Side-chain swaps in a nanobody designed against HAL3b

The target is phosphopantothenoylcysteine decarboxylase HAL3b from Euphyllophyta.

Target sequence: MAGSEPVSAEGESMAVDAAPRKPRILLAASGSVAAVKFANLCHCFSEWADVRAVSSSGSLHFIDRASMPKDVILYTDEDEWSSWKKLGDSVLHIELRKWADIMVIAPLSANTLGKIAGGLCDNLLTCIVRAWDYSKPFFVAPAMNTLMWNNPFTERHFISIDELGISLIPPVTKRLACGDYGNGAMAEPSTIYSTVRLFYESKAQQGRAVVTLR

Starting nanobody, numbered sequentially rather than by an antibody scheme: QVQLQESGGGLVQAGGSLKLSCTASGLIFVFNAMGWFRQIARKKREFVASIRSMSGITNYLDSVKGRFIISRDDAKNTLYLQMNSLKPEDTAVYYCAATWGRSSIEDPSGVDYWGQGTQVTVSS

Co-folded model of the target and the binder:
Amino acid sequence: MAGSEPVSAEGESMAVDAAPRKPRILLAASGSVAAVKFANLCHCFSEWADVRAVSSSGSLHFIDRASMPKDVILYTDEDEWSSWKKLGDSVLHIELRKWADIMVIAPLSANTLGKIAGGLCDNLLTCIVRAWDYSKPFFVAPAMNTLMWNNPFTERHFISIDELGISLIPPVTKRLACGDYGNGAMAEPSTIYSTVRLFYESKAQQGRAVVTLR
Amino acid sequence: QVQLQESGGGLVQAGGSLKLSCTASGLIFVFNAMGWFRQIARKKREFVASIRSMSGITNYLDSVKGRFIISRDDAKNTLYLQMNSLKPEDTAVYYCAATWGRSSIEDPSGVDYWGQGTQVTVSS
């Protein structure tokens, strides 16, 4: 039983157990055929973390909702509209950004990349991004066809989101049916998961190493 | 835990070349920027070169510009510093550095992760 008595220097005094609370991961899908892998991504993260999911309208067609983990809530644009009835009610995109320790968009479509780069917030996912706390990790795993990947706007948009401190999990090169190689295929769910977990756990260890007795 | 490991240092005559390598325990692309610093004993770490992950934009210390080339090899998950036309004043311990988020890689206080360092010695 390691770590029986960690101490927070900020004065929140609690009996610290050996297992800190699970990370809260907000997983999001935007409109790409790579969203067929989204349920698998949710399963990967659910082994380690509390997961909430968001889908743009463009990605709902590709998500196999029946294969989603039972304990993962999938939020849509309809849920934001239906969750607010009167003054004082919670605003869903604000609640989700407050809840999350980390946001991961996988797949990130070319359309959603452009919206984020331009600061647009016309749906649940882009409203969460527009309200995001950039002291928290934010990863994207792009997925788009090769022609969109090679478009000059794609480069410009990645420069823009890099300035926001968004982290890229780069796409992979895949052999196309025509025999050529295509860029822009989404990284495998296991790669996305292991990458995010590594950085989260490194960051948590940094936080504990800074806490000292005075 | 993220770890950075340098290699490729050594002794070289003035005018010579060395190529430094840095590997990471995770994918180097997830860092928003990576770079190289150097330190002469009892002095502050000095920025040498950086490369941004998404844009590929590079920056160099003025005194090394045109002589040093920072690069990445995605297939090998490795950051490089090609050092050409080396001078005795380039003698230092060279550190691989990485940052995520919005922090500047050119300021040591903005660096999130450091390597252990590799010695480069340029004989006159």
């Amino acid at each position: 039983m390691a770590g029986s008595e960690p101490v927070s220097a900020e004065g929140e005094s609690m009996a610290v157990d050996a297992a800190p609370r699970k990370p809260r991961i907000l997983l999001a899908a935007s409109g790409s055929v790579a969203a067929v892998k989204f349920a698998n991504l949710c399963h990967c993260f659910s082994e380690w973390a509390d997961v909430r999911a968001v889908s743009s309208s463009g990605s709902l067609h590709f998500i196999d909702r029946a294969s989603m983990p039972k304990d993962v809530i999938l939020y849509t644009d309809e849920d934001e509209w239906s969750s607010w009835k009167k003054l004082g009610d919670s605003v869903l995109h604000i609640e989700l950004r407050k809840w999350a320790d980390i946001m991961v968009i996988a797949p990130l479509s070319a359309n959603t990349l452009g919206k984020i780069a331009g600061g647009l917030c016309d749906n649940l996912l882009t409203c969460i991004v527009r309200a995001w706390d950039y002291s928290k990790p934010f990863f994207v795993a792009p997925a788009m066809n090769t022609l969109m990947w090679n478009n000059p706007f794609t480069e410009r948009h990645f420069i823009s989101i890099d300035e926001l401190g968004i982290s890229l999990i780069p796409p992979v090169t895949k052999r196309l049916a025509c025999g050529d190689y295509g860029n822009g295929a989404m990284a495998e769910p296991s790669t996305i998961y292991s990458t995010v977990r590594l950085f989260y756990e490194s960051k948590a260890q940094q936080g504990r190493a800074v806490v000292t007795l005075r | 835990q993220v770890q950075l490991q340098e290699s490729g240092g050594g002794l070289v005559q003035a005018g010579g070349s060395l190529k430094l390598s840095c590997t990471a325990s995770g994918l180097i692309f997830v860092f928003n920027a990576m770079g190289w610093f150097r330190q002469i004993a009892r002095k502050k770490r000095e920025f040498v070169a950086s490369i941004r992950s998404m844009s590929g934009i590079t920056n160099y210390l003025d005194s090394v510009k045109g002589r040093f080339i920072i690069s990445r090899d995605d297939a090998k998950n490795t950051l490089y510093l090609q050092m050409n036309s080396l001078k005795p004043e380039d003698t230092a311990v060279y550190y691989c550095a990485a940052t995520w988020g919005r922090s500047s890689i050119e300021d040591p206080s903005g660096v999130d992760y450091w390597g252990q360092g590799t010695q480069v010695t340029v004989s006159s």

All structures and binding outcomes described here come from computation, not experiment.

Trial 1 makes W100Y/D112Y in CDR3. Binder W100 rests against target helix residues F199 and K203, while D112 forms a salt bridge with K203 and a backbone hydrogen bond to target Q206. The variant ranks far lower than the starting design, which remains the current lead. Y100 keeps both partners, but Y112 merely leans on K203. Losing the polar links may explain the drop, although neither swap is tested alone.

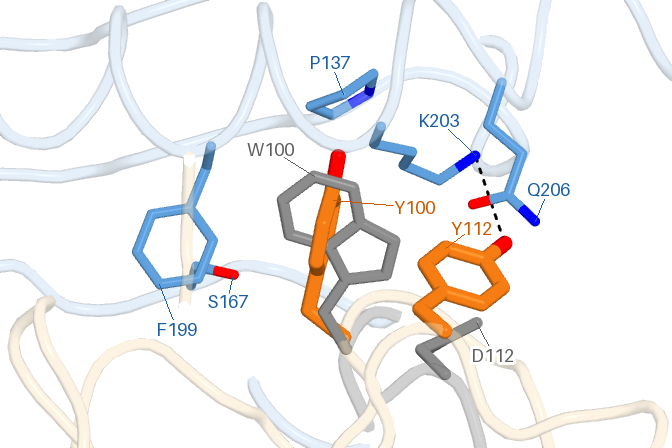
W100Y/D112Y near target F199, K203 and Q206, with old side chains gray, new ones orange and target residues blue. Here and below, any dashes link polar atoms that lie close in one sampled model; the text counts only contacts that most of the models share.

Trial 2 combines V30S in CDR1 with S55T in CDR2. Binder V30 contacts target F139, T195 and F199 and hydrogen-bonds through its backbone to S167; binder S55 touches target I159. The pair is predicted to boost binding and becomes the current lead. S30 retains only F199, and T55 stays on I159. Binder F29 also loosens from target P170, and binder N32 loses its hydrogen bond to target D162. These sparser contacts do not explain the gain, which cannot be assigned to either swap.

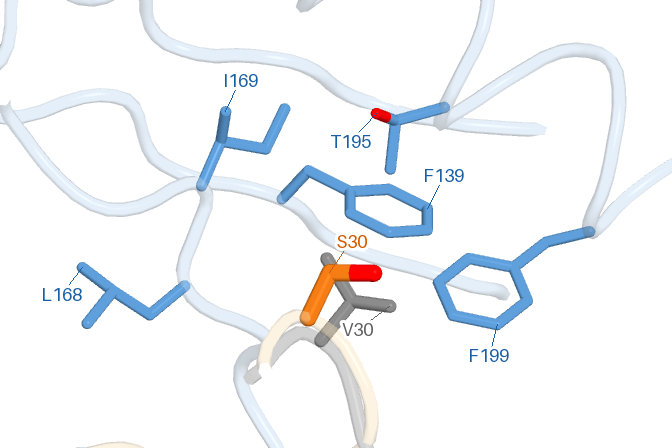
V30S beside target F139, T195 and F199.

Trial 3 introduces G101N/R102D in CDR3, where G101 grazes target G165 and R102 lies against target L164. It ranks far lower, and no reliable binding position emerges. The loop may need glycine's flexibility, or an aspartate may be repelled by the nearby target acids D162 and E163.

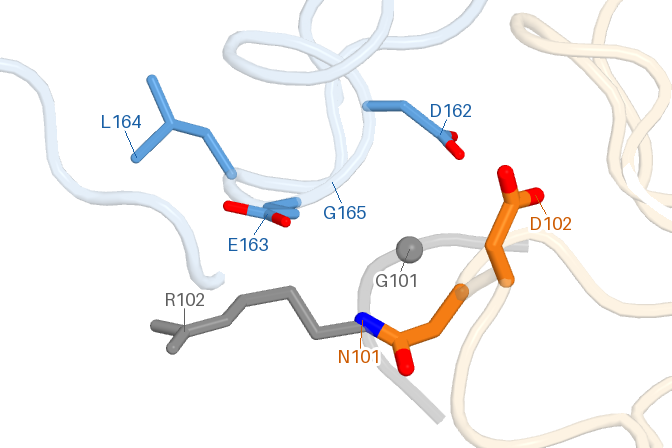
G101N/R102D overlaid on the earlier design's pose, near target D162, E163, L164 and G165.

Trial 4 tests G26N/R102M. Binder G26, in CDR1, lightly touches target L198, and R102 contacts target L164. Predicted binding is greatly diminished. The nanobody cannot be placed with confidence, so contacts offer no explanation; either the lost glycine or the lost positive charge could matter.

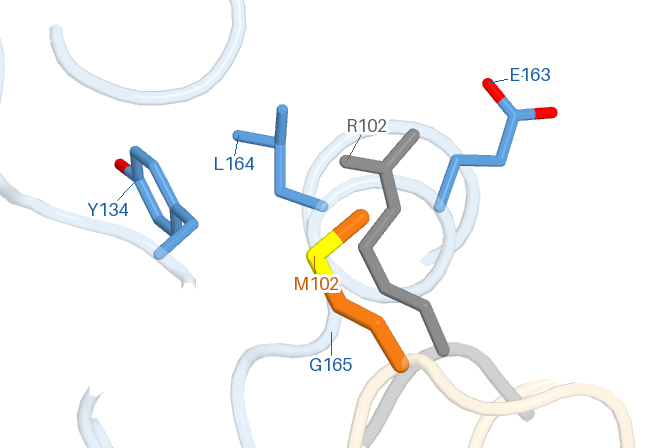
R102M near target Y134, E163 and L164.

Trial 5 makes F29M in CDR1, where the phenylalanine only skims target L168 and P170. This design ranks higher and takes over as the current lead. M29 settles against P170, binder S30 gains a hydrogen bond to the L168 backbone, and framework residue V2 picks up contact with target F199. A flexible methionine probably fits here more easily than a rigid ring, letting the loop sit better along the target strand.

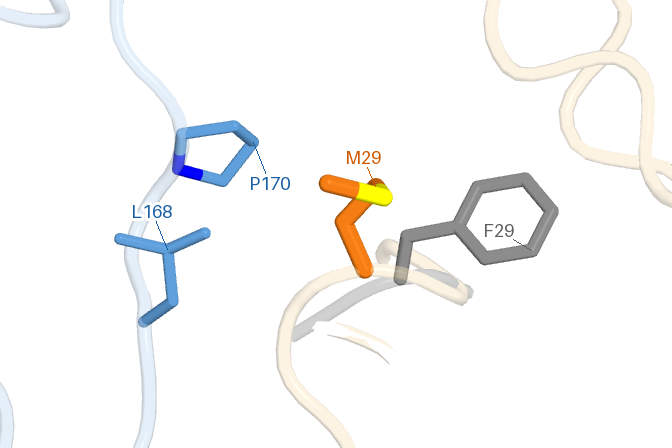
F29M beside target L168 and P170.

Trial 6 examines R52K/Y113F. In CDR2, R52 forms a salt bridge with target D162; in CDR3, Y113 rests on target S202. The swaps are predicted to diminish binding. F113 reaches target K203 and Q206 as well as S202, but K52 scarcely meets D162. Lysine keeps the charge yet lacks arginine's reach and forked hydrogen-bonding tip, so the lost bridge is a plausible cause, though it is not isolated.

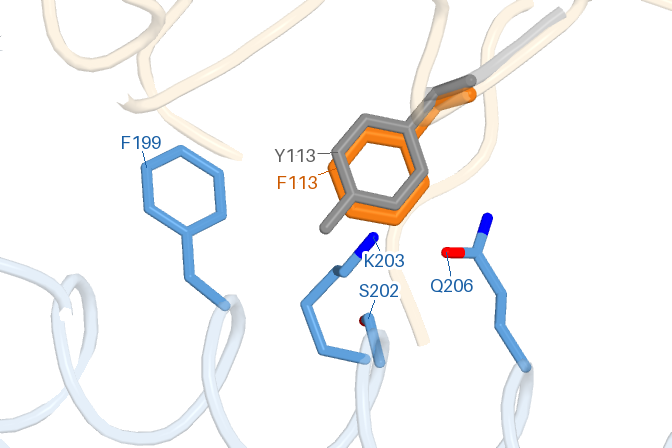
Y113F near target S202, K203 and Q206.

Trial 7 applies N32K/R102Y. Binder N32, in CDR1, hydrogen-bonds to target S167 and the backbone of I166, while binder R102 touches target L164. The result ranks far below the current lead and yields no dependable pose. Lysine may be unable to reproduce asparagine's short-range hydrogen bonds, but replacing R102 could also be responsible.

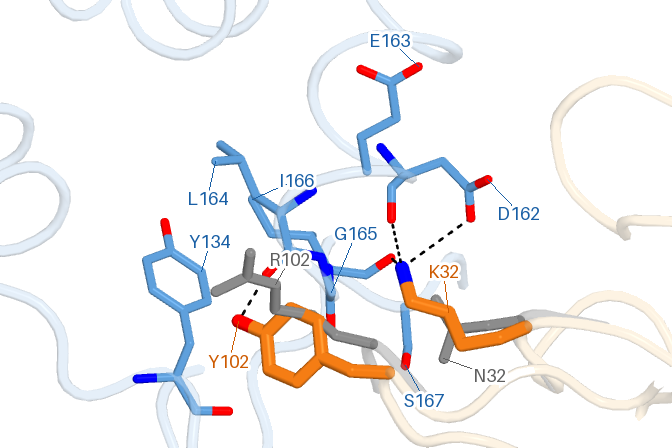
N32K/R102Y near target L164, I166 and S167.

Trial 8 makes M54I/G101Q. In CDR2, M54 nestles between a target helix and strand, among F158, I161, D162, I166, S167 and L168; binder G101 brushes target G165 and S167. Binding is predicted to diminish sharply, and the complex is left uncertain. Branched isoleucine may fit the pocket poorly, or glutamine may crowd CDR3.

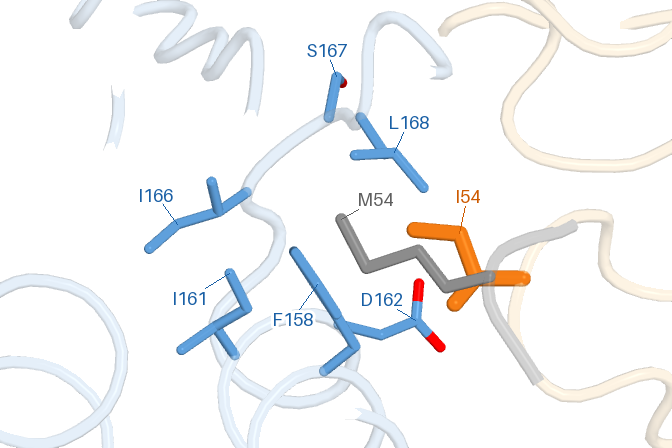
M54I among target F158, I161, D162 and L168.

Trial 9 tests S30V/W100F. Binder S30 bonds to the target L168 backbone and touches F199, and binder W100 now lies against target P137 and K203. The variant ranks lower. V30 contacts T195 on the target and F100 contacts F199, in place of their former partners. Binder T55 gains target D162, but V2 loses its hold on target L198, F199 and S202. Removing the serine hydroxyl or shrinking the aromatic ring may shift the nanobody.

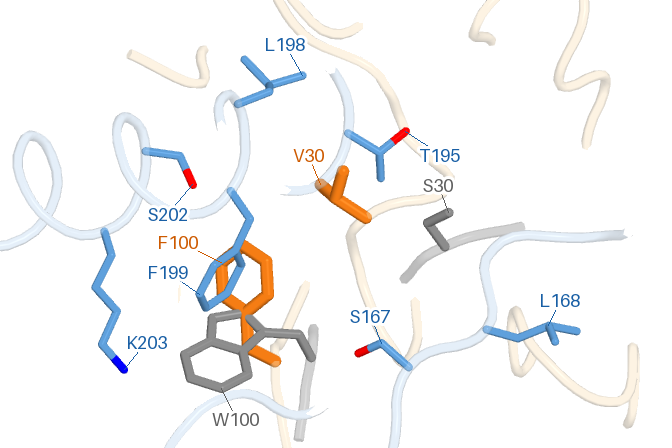
S30V/W100F near target L168, T195, F199 and K203.

Trial 10 changes only the binder's salt-bridge partner for target D162, with R52Y. It ranks far lower, with no trustworthy placement on the target. Neutral, bulky tyrosine cannot form the ion pair, and together with the lysine result this suggests that both the charge and the shape of arginine matter.

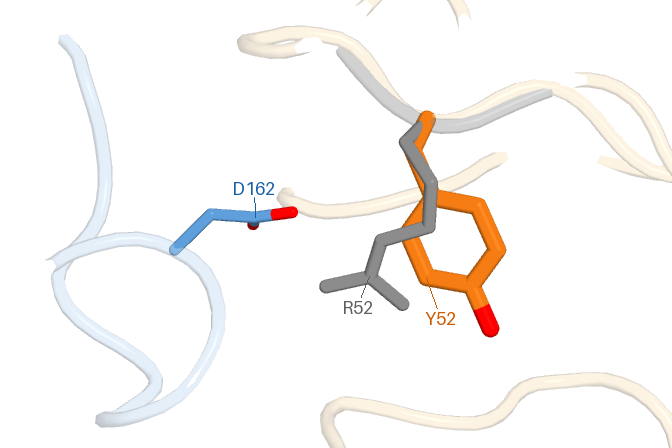
R52Y overlaid on the earlier design's pose, beside target D162.

Trial 11 introduces F31L/T55E. In CDR1, F31 leans on target F199, and in CDR2, T55 meets target I159. These swaps are predicted to diminish binding greatly. Without a reliable pose, the cause stays open: leucine gives up an aromatic pairing, while glutamate brings negative charge toward a helix that already carries acids.

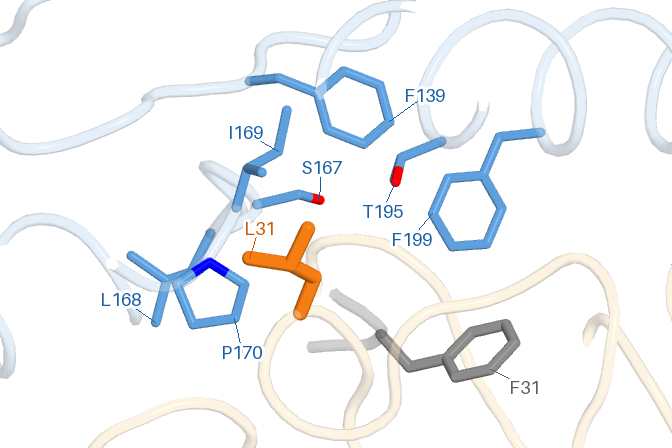
F31L overlaid on the earlier design's pose, near target F139, I169 and F199.

Trial 12 places M54Y in the pocket lined by target F158, I161, D162 and I166 through L168. The design ranks far lower. Y54 keeps only F158 and L168, and gains elsewhere, including a hydrogen bond from binder N32 to target D162, do not compensate. The ring is probably too broad and rigid to follow methionine into the pocket.

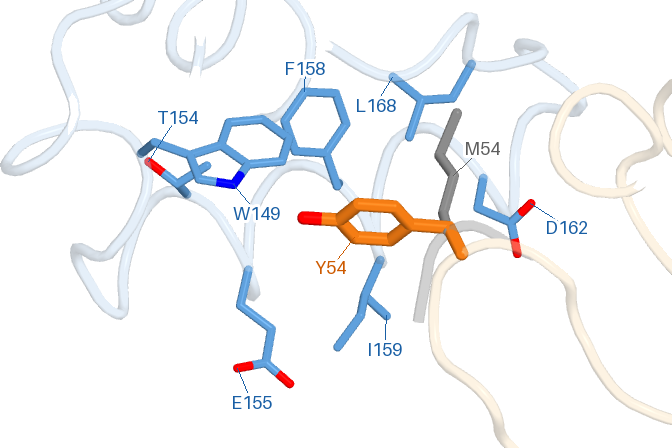
M54Y near target F158, D162 and L168.

Trial 13 replaces the same pocket-filling methionine through M54L. Predicted binding diminishes, though less than with tyrosine. L54 holds target F158, D162 and L168 but misses I161, I166 and S167. Hydrophobicity alone seems insufficient, and the site appears to prefer a long, unbranched side chain.

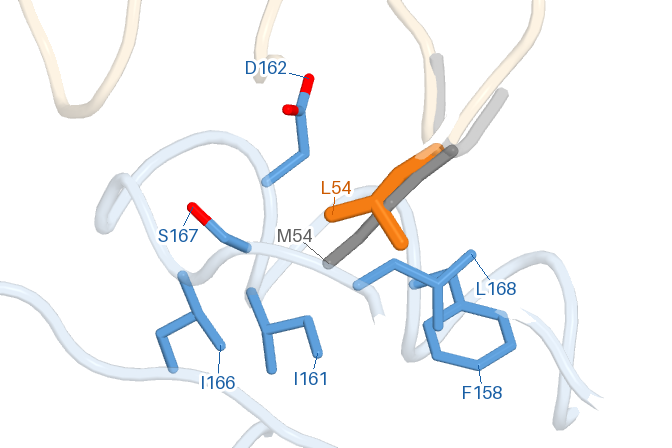
M54L among target F158, I161, D162, I166, S167 and L168.

Trial 14 makes S30H/W100E, altering the binder serine that meets target L168 and F199 and the tryptophan that covers target P137 and K203. The pair ranks far lower, and no convincing complex is found. Histidine may be too large for its site, and glutamate, despite the nearby lysine, offers none of tryptophan's broad nonpolar surface.

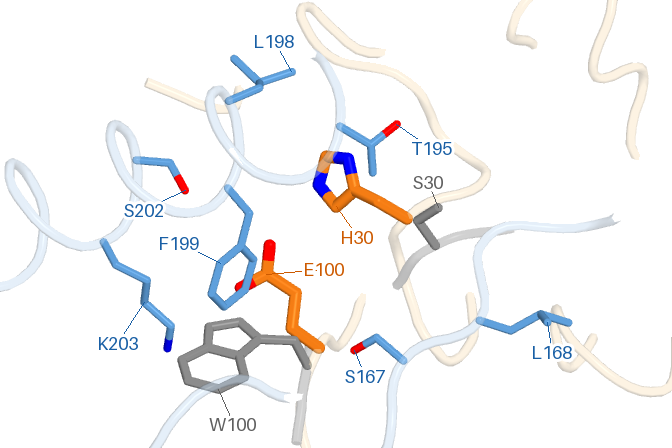
S30H/W100E near target L168, F199 and K203.

Trial 15 tests S30D alone, again at the contact with target F199 and the L168 backbone. The swap is predicted to diminish binding severely and leaves the pose unresolved. Aspartate cannot normally donate a side-chain hydrogen bond as serine does, and its charge is probably costly to bury beside F199.

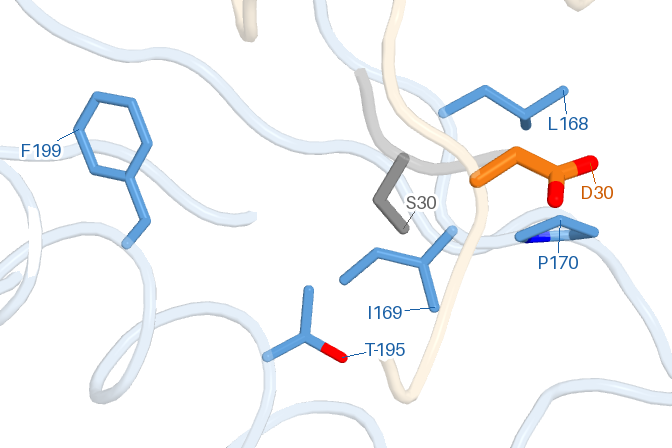
S30D near target L168, T195 and F199.

Trial 16 applies S30T/T55N, where binder S30 engages target L168 and F199 and binder T55 rests on target I159. It ranks far lower than the current lead. T30 bonds to L168 only backbone to backbone, and N55 just brushes target I159 and E163. Binder L27 moves onto target T195, L198 and F199, while binder M29 leaves target P170 and V2 loses part of its grip on the helix. Threonine's extra methyl may displace CDR1, although weaker packing at position 55 could also contribute.

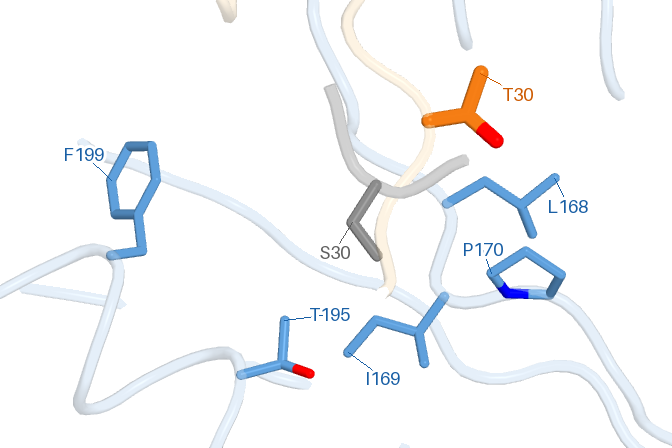
S30T near target L168, P170, T195 and F199.

The best design overall comes from trial 5 and carries F29M/V30S/S55T. It ranks far higher than the starting nanobody, and its interface is predicted with moderate confidence.

Final sequence: QVQLQESGGGLVQAGGSLKLSCTASGLIMSFNAMGWFRQIARKKREFVASIRSMTGITNYLDSVKGRFIISRDDAKNTLYLQMNSLKPEDTAVYYCAATWGRSSIEDPSGVDYWGQGTQVTVSS

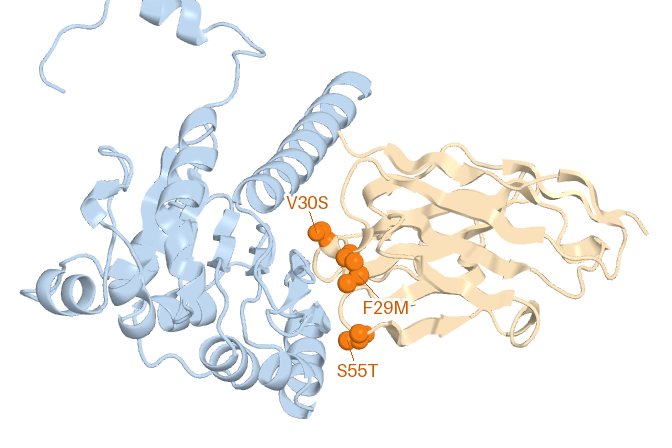
The final complex, with the target pale blue, the binder pale orange and side chains that differ from the start as orange spheres.

The predictions favor a binder that follows the target's S167–I169 strand and grips the helices on either side. In CDR2, this means unbranched M54 in the pocket by target F158 and L168, R52 paired with target D162, and a small neutral residue such as T55 on target I159. In CDR1, it means flexible M29 on target P170, small polar S30 and N32 hydrogen-bonding along the strand, and aromatic F31 against target F199. Binder V2, W100, D112 and Y113 line the target helix from L198 to Q206, and binder R102 covers target L164. Single swaps support the preferences at binder positions 29, 30, 52 and 54; the rest depend on paired swaps or modelled contacts. The predictions argue against branched or aromatic residues at 54, replacing arginine at 52 and negative charge at 30, and more tentatively against replacing G26, G101, W100 or R102.